The starting design is a nanobody lying across helices of its target, a rubrerythrin diiron-binding domain-containing protein from Clostridium. All structures and binding effects here come from computation rather than measurement.

Target: MDNLKAEVRKSFRTEMFAFGLYTVLGKQYKNFKPNFGEHLQEAGKQEHMHGRIFKHFYQKQYNIELKEEKVCIAVGKCVGHMLRPMPLNKKLKMISDNEAKVSVEIEKKIAEGGNKDYIKALKRILPDEIAHSKIYSEAFEAK

Starting nanobody: QVQLQESGGGLVQAGGSLRLSCAASGNIASFYLMGWYRQAPGKEREFVAAIFDNGIASYADSVKGRFTISRDNAKNTVYLQMNSLKPEDTAVYYCASSGGEYWGQGTQVTVSS

Predicted structure:
Amino acid sequence: MDNLKAEVRKSFRTEMFAFGLYTVLGKQYKNFKPNFGEHLQEAGKQEHMHGRIFKHFYQKQYNIELKEEKVCIAVGKCVGHMLRPMPLNKKLKMISDNEAKVSVEIEKKIAEGGNKDYIKALKRILPDEIAHSKIYSEAFEAK
Amino acid sequence: QVQLQESGGGLVQAGGSLRLSCAASGNIASFYLMGWYRQAPGKEREFVAAIFDNGIASYADSVKGRFTISRDNAKNTVYLQMNSLKPEDTAVYYCASSGGEYWGQGTQVTVSS
């Protein structure tokens, strides 16, 4: 499917970008709160795993190698450095809101159905994306 | 143990409105992402709308502009405001937690011409 092919490649790139971004932010804010930097780096590792899941699906489904993993990670790291002047609360809210948008769209895609292996991948990814969506509120809002 | 209870269904004429409610109890983490689904007789269950606890929402194309999902986190309740109802909106409407782990029993919505 042409639409699915493009969608999976975009998801792969987005996840690899996110891995790079979280990696840099985790280093920049390692002293903000106990375990906060480690939490961001763990979120990044989860995004990396998601990107590898989309890469595997894409290559198996379309028999085409995706070679842009390192470039996308590097772009994410670069953006992480460029955002250094922005206050943490603002950049983290932007990131968490984007993760929430991703989460509701994944829910919609799972419900719409389609390729069995793709839906299985989305179901594997969704709990992690929901958890990433809560990072801002966990850091800045009382429970 | 998560429990979901729908209410607000009924019979309404085409062009009318209904507001569905879903009261949730149990583990708060199960309610970060909540949704409404519907199933018409002889058809597959379909997505209607989903909402994250910060208010970010997504809608099926067939209901955009007519339906609004909202939530009151203090009451652990999710709502579906359904306006400009059409006969094809007739279905059992289900509230569900993300990924379909927990489902309510459903509430019937019937739209007459």

Residues are numbered sequentially along each chain, and all mutations are in the nanobody. Its CDR1 residues Tyr32 and Leu33 meet target Ile130, while CDR2 covers the stretch around target Ala100 and Val104. Nanobody Asp53 and Asp61 form salt bridges with target Lys134 and Lys108, respectively. Framework Tyr37 and the backbone of Gly99 in CDR3 hydrogen-bond to target Glu107.

## Design 1

Problem: What happens on changing phenylalanine 52 to valine and aspartate 53 to glutamate in CDR2?

Solution: Predicted affinity decreases sharply. Phe52 touches target Ala100, Ile130, Ser133 and Lys134, but valine reaches only Ala100. Glu53 loses the salt bridge to target Lys134 despite keeping the charge. Nanobody Tyr32 gains a hydrogen bond to target Ser133, but the starting design stays.

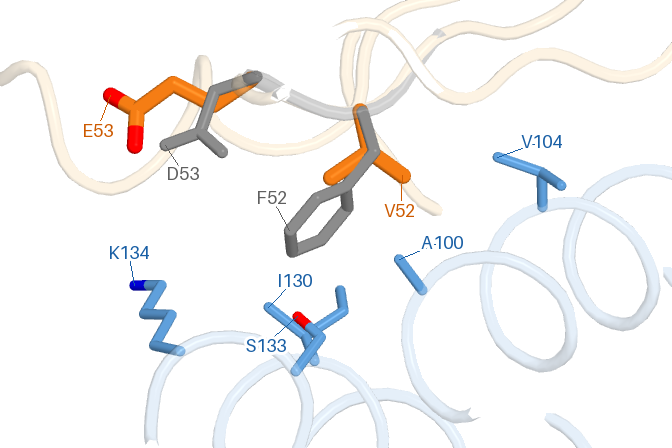
Phenylalanine 52 to valine and aspartate 53 to glutamate near target Ala100 and Lys134, with old side chains gray, new ones orange and target residues blue. The close-ups each come from a single predicted structure, whose polar contacts are dashed; a bond that most other predictions lack is treated as absent in the text.

## Design 2

Problem: How do leucine 33 to phenylalanine and aspartate 53 to glycine fare together?

Solution: This is a far poorer predicted binder, with no reliable placement. The ring may crowd leucine's place against target Ser103, Val104 and Ile130, and glycine cannot form the salt bridge. Either could be responsible.

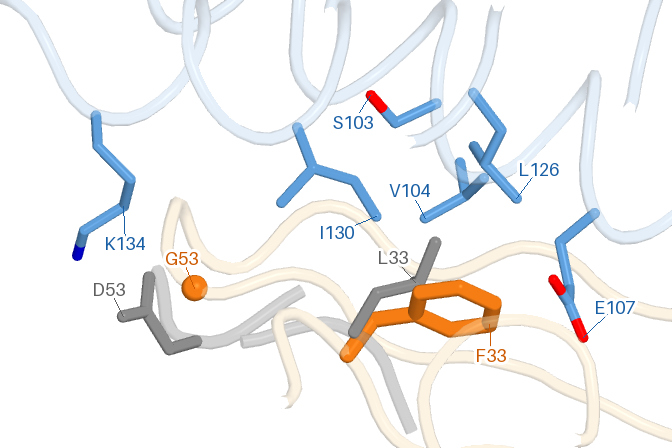
Leucine 33 to phenylalanine and aspartate 53 to glycine, overlaid on the earlier pose near target Val104, Ile130 and Lys134.

## Design 3

Problem: What does leucine 33 to isoleucine do alone?

Solution: Predicted binding is greatly reduced, and the pose is uncertain. Isoleucine is equally large and hydrophobic but branches nearer the backbone, suggesting that shape matters between target Val104 and Ile130.

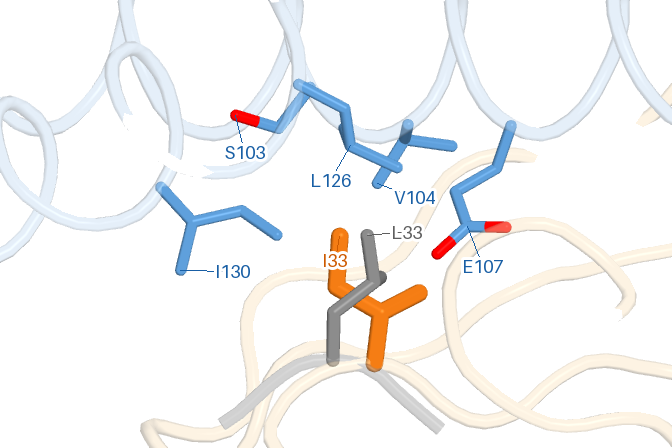
Leucine 33 to isoleucine beside target Ser103, Val104 and Ile130.

## Design 4

Problem: What follows from tyrosine 32 to tryptophan with alanine 50 to glutamate in CDR2?

Solution: Predicted binding is essentially unchanged, but the nanobody sits differently. Position 32 leaves target Ile130 and Lys134 for Met49, Arg52 and Ile53. Ala50 only grazes target Val104 and Glu107, whereas Glu50 hydrogen-bonds to target His56 and forms a salt bridge with Lys60. The starting design remains the best design so far.

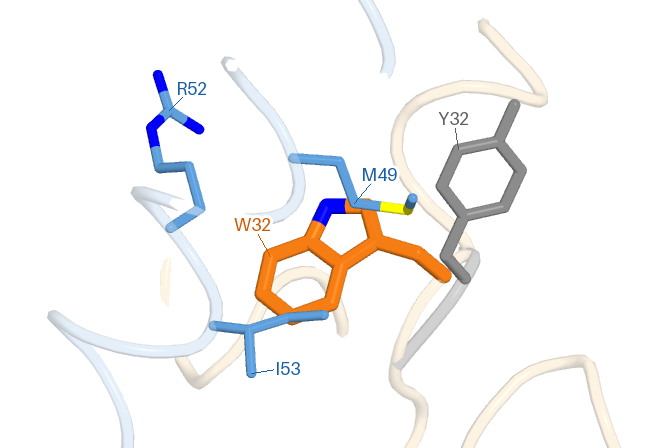
Tyrosine 32 to tryptophan near target Met49, Arg52 and Ile53, with the old binder overlaid on the new pose.

## Design 5

Problem: How does tyrosine 32 to isoleucine combine with phenylalanine 52 to valine?

Solution: Predicted affinity increases, and both mutations are kept. Ile32 retains tyrosine's contacts with target Ile130 and Lys134, Val52 retains only Ala100, and nanobody Leu33 now reaches target Glu107. Smaller hydrophobic side chains may let the loops settle better. Since Val52 is tolerated here, Glu53 becomes the likelier culprit in Design 1.

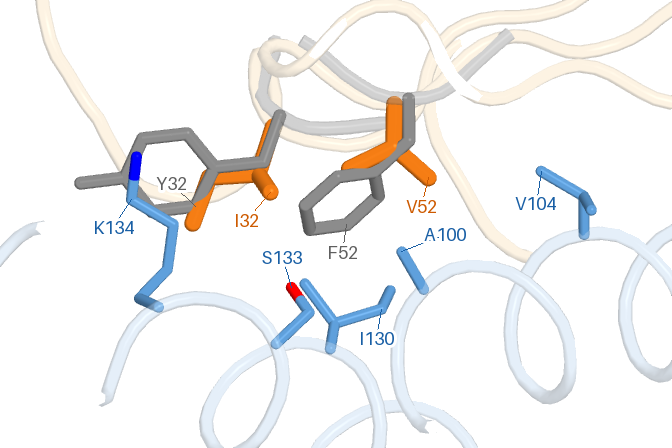
Tyrosine 32 to isoleucine and phenylalanine 52 to valine near target Ala100, Ile130 and Lys134.

## Design 6

Problem: What is the effect of glycine 99 to glutamate on the best design so far?

Solution: The design is expected to be a much weaker binder and has no dependable pose. With this loop's backbone hydrogen-bonded to target Glu107, an added side chain may lack room or bring like charges together.

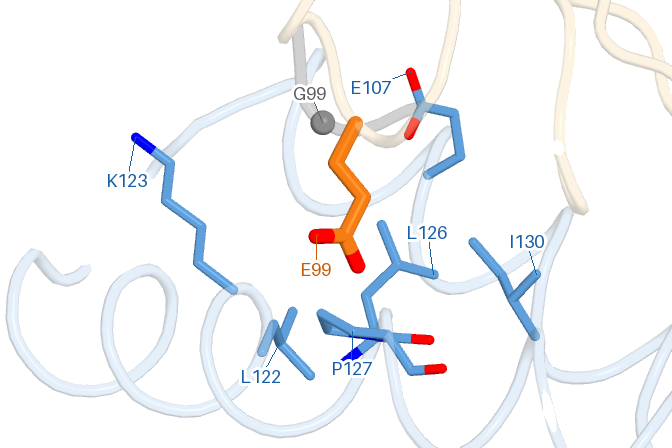
Glycine 99 to glutamate, overlaid on the earlier pose near target Glu107, Leu126 and Pro127.

## Design 7

Problem: What about isoleucine 51 to phenylalanine in CDR2 with glycine 99 to asparagine?

Solution: Predicted binding is heavily reduced, leaving the placement unresolved. Ile51 only brushes target Val104, so a ring there might disturb the nanobody itself. Asn99, though neutral, may also upset the backbone bond to target Glu107.

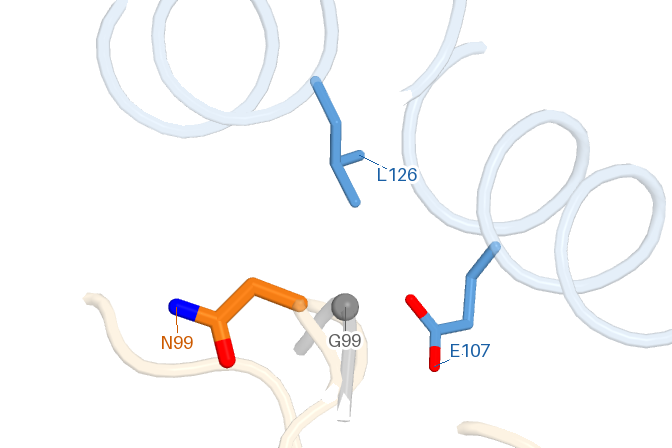
Glycine 99 to asparagine, overlaid on the earlier pose near target Glu107 and Leu126.

## Design 8

Problem: How does CDR3 respond to serine 98 to aspartate and glycine 99 to serine?

Solution: Predicted affinity decreases steeply, and no trustworthy pose emerges. Ser98 lightly touches target Glu107, Leu126 and Ile130, plausibly poor surroundings for a negative charge. Losing glycine's flexibility may contribute too.

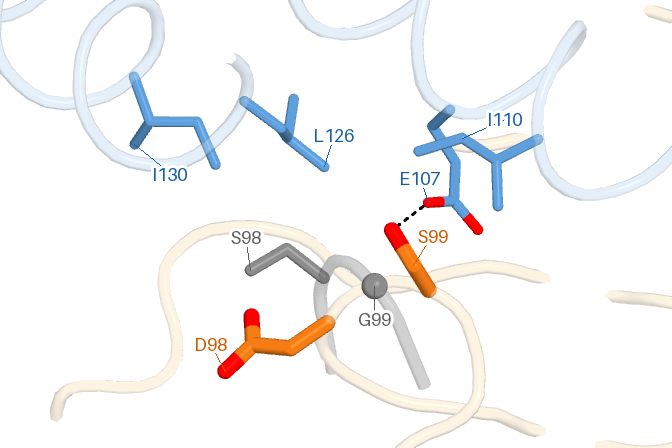
Serine 98 to aspartate and glycine 99 to serine near target Glu107, Leu126 and Ile130.

## Design 9

Problem: What results from serine 58 to alanine in CDR2 with serine 98 to asparagine?

Solution: The result is a much poorer predicted binder whose position is unclear. Ser58 rests against target Val104 and hydrogen-bonds to Glu105, using a hydroxyl that alanine lacks. Asn98 adds bulk near target Leu126. This pair cannot separate the effects.

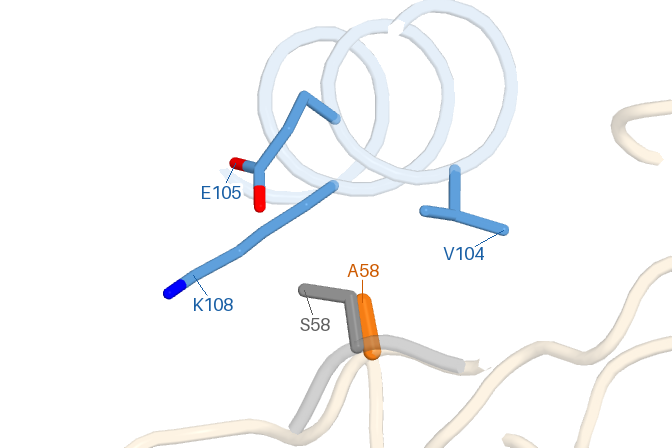
Serine 58 to alanine beside target Val104, Glu105 and Lys108.

## Design 10

Problem: How does serine 98 to asparagine fare by itself?

Solution: Predicted binding is again greatly reduced, without a reliable pose. Space beside target Glu107, Leu126 and Ile130 may suit only a small residue. Asn98 could thus explain Design 9, leaving the cost of Ala58 unknown.

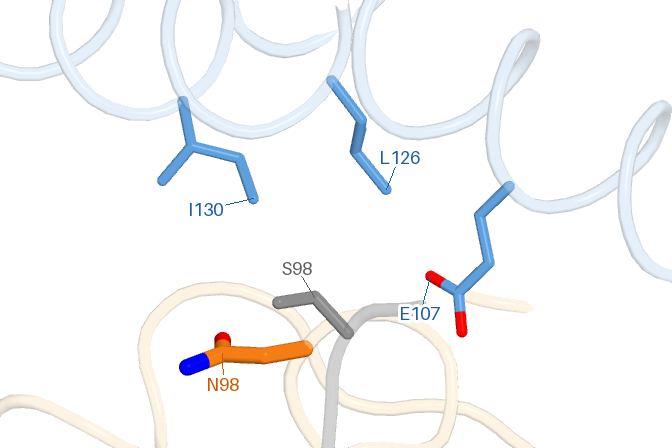
Serine 98 to asparagine near target Glu107, Leu126 and Ile130.

## Design 11

Problem: What do leucine 33 to alanine and alanine 50 to lysine do?

Solution: A far weaker binder is expected, and its placement is uncertain. Both original residues now sit against target Val104. Ala33 may leave a cavity there, while Lys50 may force a long, charged side chain against a hydrophobic surface.

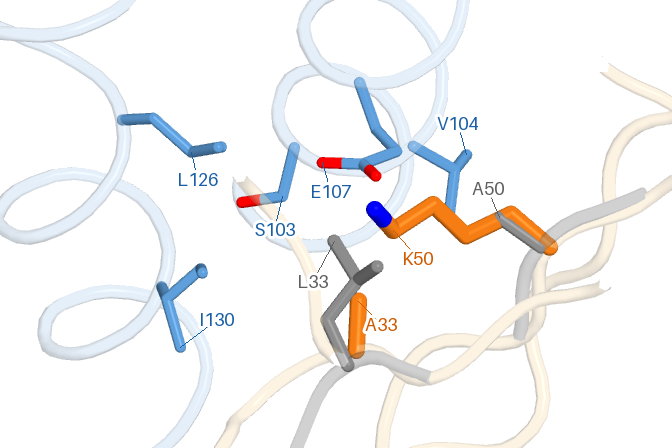
Leucine 33 to alanine and alanine 50 to lysine, overlaid on the earlier pose near target Val104, Glu107 and Ile130.

## Design 12

Problem: What is the outcome of isoleucine 32 to arginine with valine 52 to asparagine?

Solution: Predicted affinity decreases greatly, with no convincing pose. Polar side chains replace the hydrophobic ones meeting target Ile130 and Ala100, and Arg32 might also repel target Lys134. Neither mutation is tested alone.

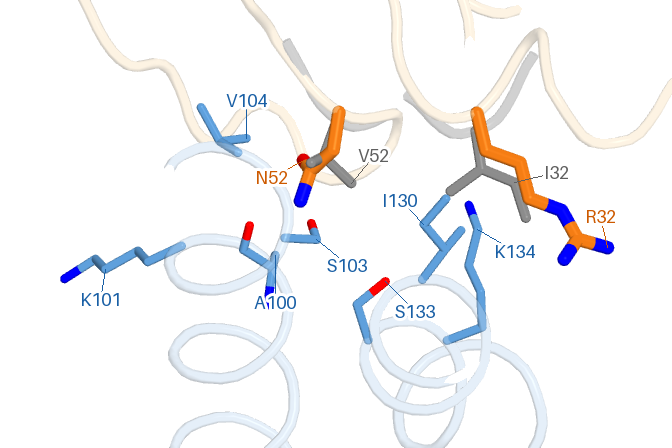
Isoleucine 32 to arginine and valine 52 to asparagine near target Ala100, Ile130 and Lys134.

## Design 13

Problem: How do glycine 100 to arginine and glutamate 101 to lysine in CDR3 affect the design?

Solution: Predicted binding is improved, and both carry forward. Gly100 scarcely reaches target Glu107, but Arg100 lies against it and forms a salt bridge. Position 101 makes no lasting contact before or after. Meanwhile, nanobody Tyr37 loses touch with target Ala111, and Gly99 loses its backbone bond to Glu107. The salt bridge plausibly drives the gain, though Lys101 may contribute.

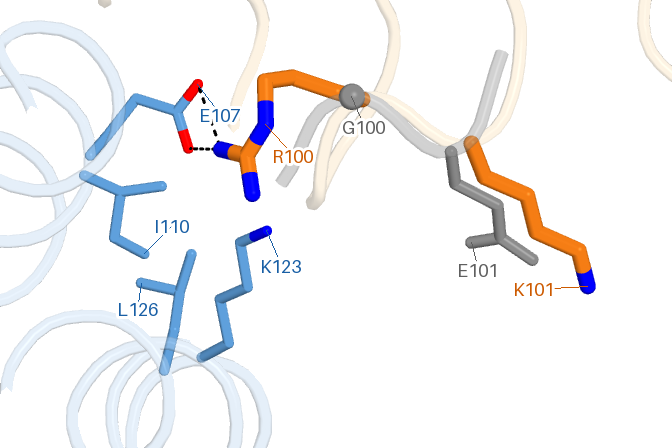
Glycine 100 to arginine and glutamate 101 to lysine near target Glu107, Lys123 and Leu126.

## Design 14

Problem: What does aspartate 53 to leucine do to the best design so far?

Solution: It gives a far poorer predicted binder. Leucine loses both the packing and the salt bridge with target Lys134, and nanobody Ala50 loses contact with target Val104. Together with Design 1, this suggests that aspartate's charge and length both matter.

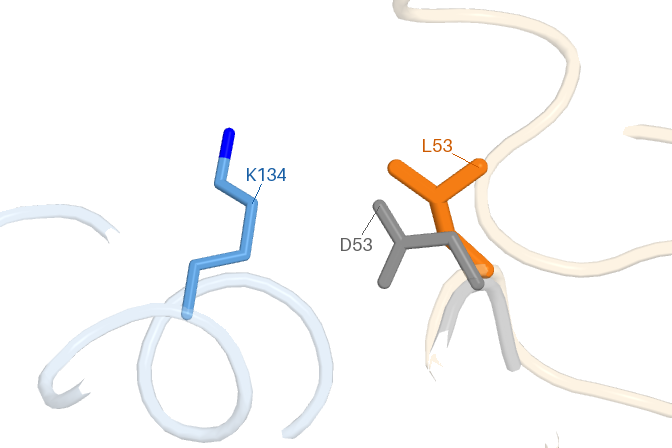
Aspartate 53 to leucine beside target Lys134.

## Design 15

Problem: What happens with glycine 99 to glutamate now that Arg100 and Lys101 are present?

Solution: Predicted affinity increases, and the mutation is retained. Gly99 only skims target Leu126, whereas Glu99 rests against target Pro127. The same mutation greatly reduces predicted binding in Design 6. With the backbone bond to target Glu107 gone, the loop may now have room, and its positive neighbours may offset the charge.

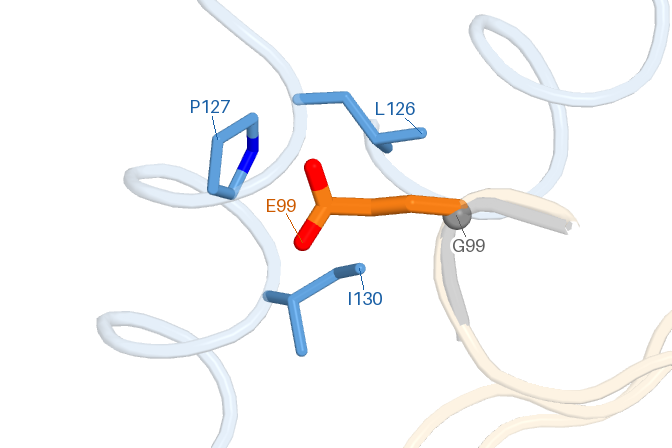
Glycine 99 to glutamate near target Leu126, Pro127 and Ile130.

## Design 16

Problem: How do isoleucine 32 to methionine and isoleucine 56 to glycine in CDR2 fare?

Solution: The design is expected to be a much weaker binder and is dropped. Met32 keeps the contacts with target Ile130 and Lys134. Gly56 gives up target Asp97, Ala100 and Lys101, merely grazing Val104, and nanobody Arg100 packs less closely with target Glu107. Losing Ile56 is the likelier cause, although it is not isolated.

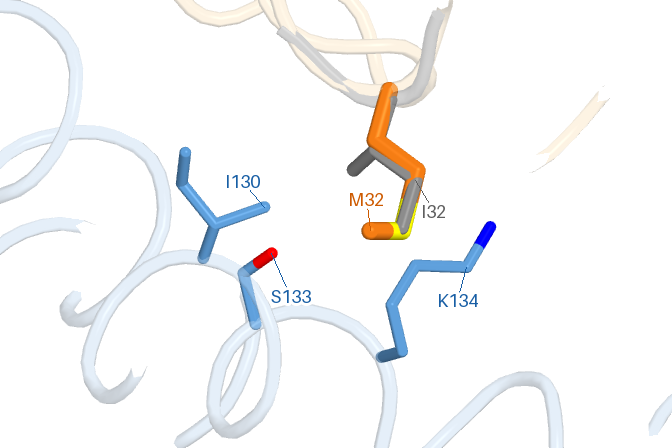
Isoleucine 32 to methionine near target Ile130, Ser133 and Lys134.

## What the target wants

Design 15 is the best overall, carrying Ile32, Val52, Glu99, Arg100 and Lys101. It is a far better predicted binder than the start, with a confidently modelled interface.

Final nanobody: QVQLQESGGGLVQAGGSLRLSCAASGNIASFILMGWYRQAPGKEREFVAAIVDNGIASYADSVKGRFTISRDNAKNTVYLQMNSLKPEDTAVYYCASSERKYWGQGTQVTVSS

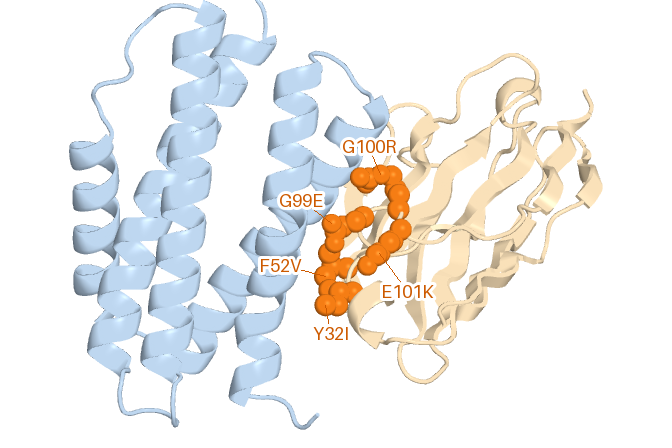
The final complex, with the target pale blue, the binder pale orange and side chains differing from the start as orange spheres.

The predictions favor aliphatic side chains over target Ala100, Val104 and Ile130: nanobody Ile32, Leu33, Val52 and Ile56, with a small Ala50. Around them, they favor matched charges, pairing nanobody Asp53 with target Lys134 and nanobody Arg100 with target Glu107. Glu99 is favored only once Arg100 and Lys101 are in place.

Nanobody Tyr37, Asn54 and Ser58 supply hydrogen bonds to target Glu107, Asp97 and Glu105, respectively. Nanobody Phe47, Tyr59 and Asp61 hold target Lys108, although the like charge of nanobody Lys64 remains nearby.

The predictions most clearly discourage reshaping Leu33, replacing Asp53 or enlarging Ser98. On evidence from paired mutations only, they also discourage polar residues at positions 32 and 52 and removing the side chain of Ile56.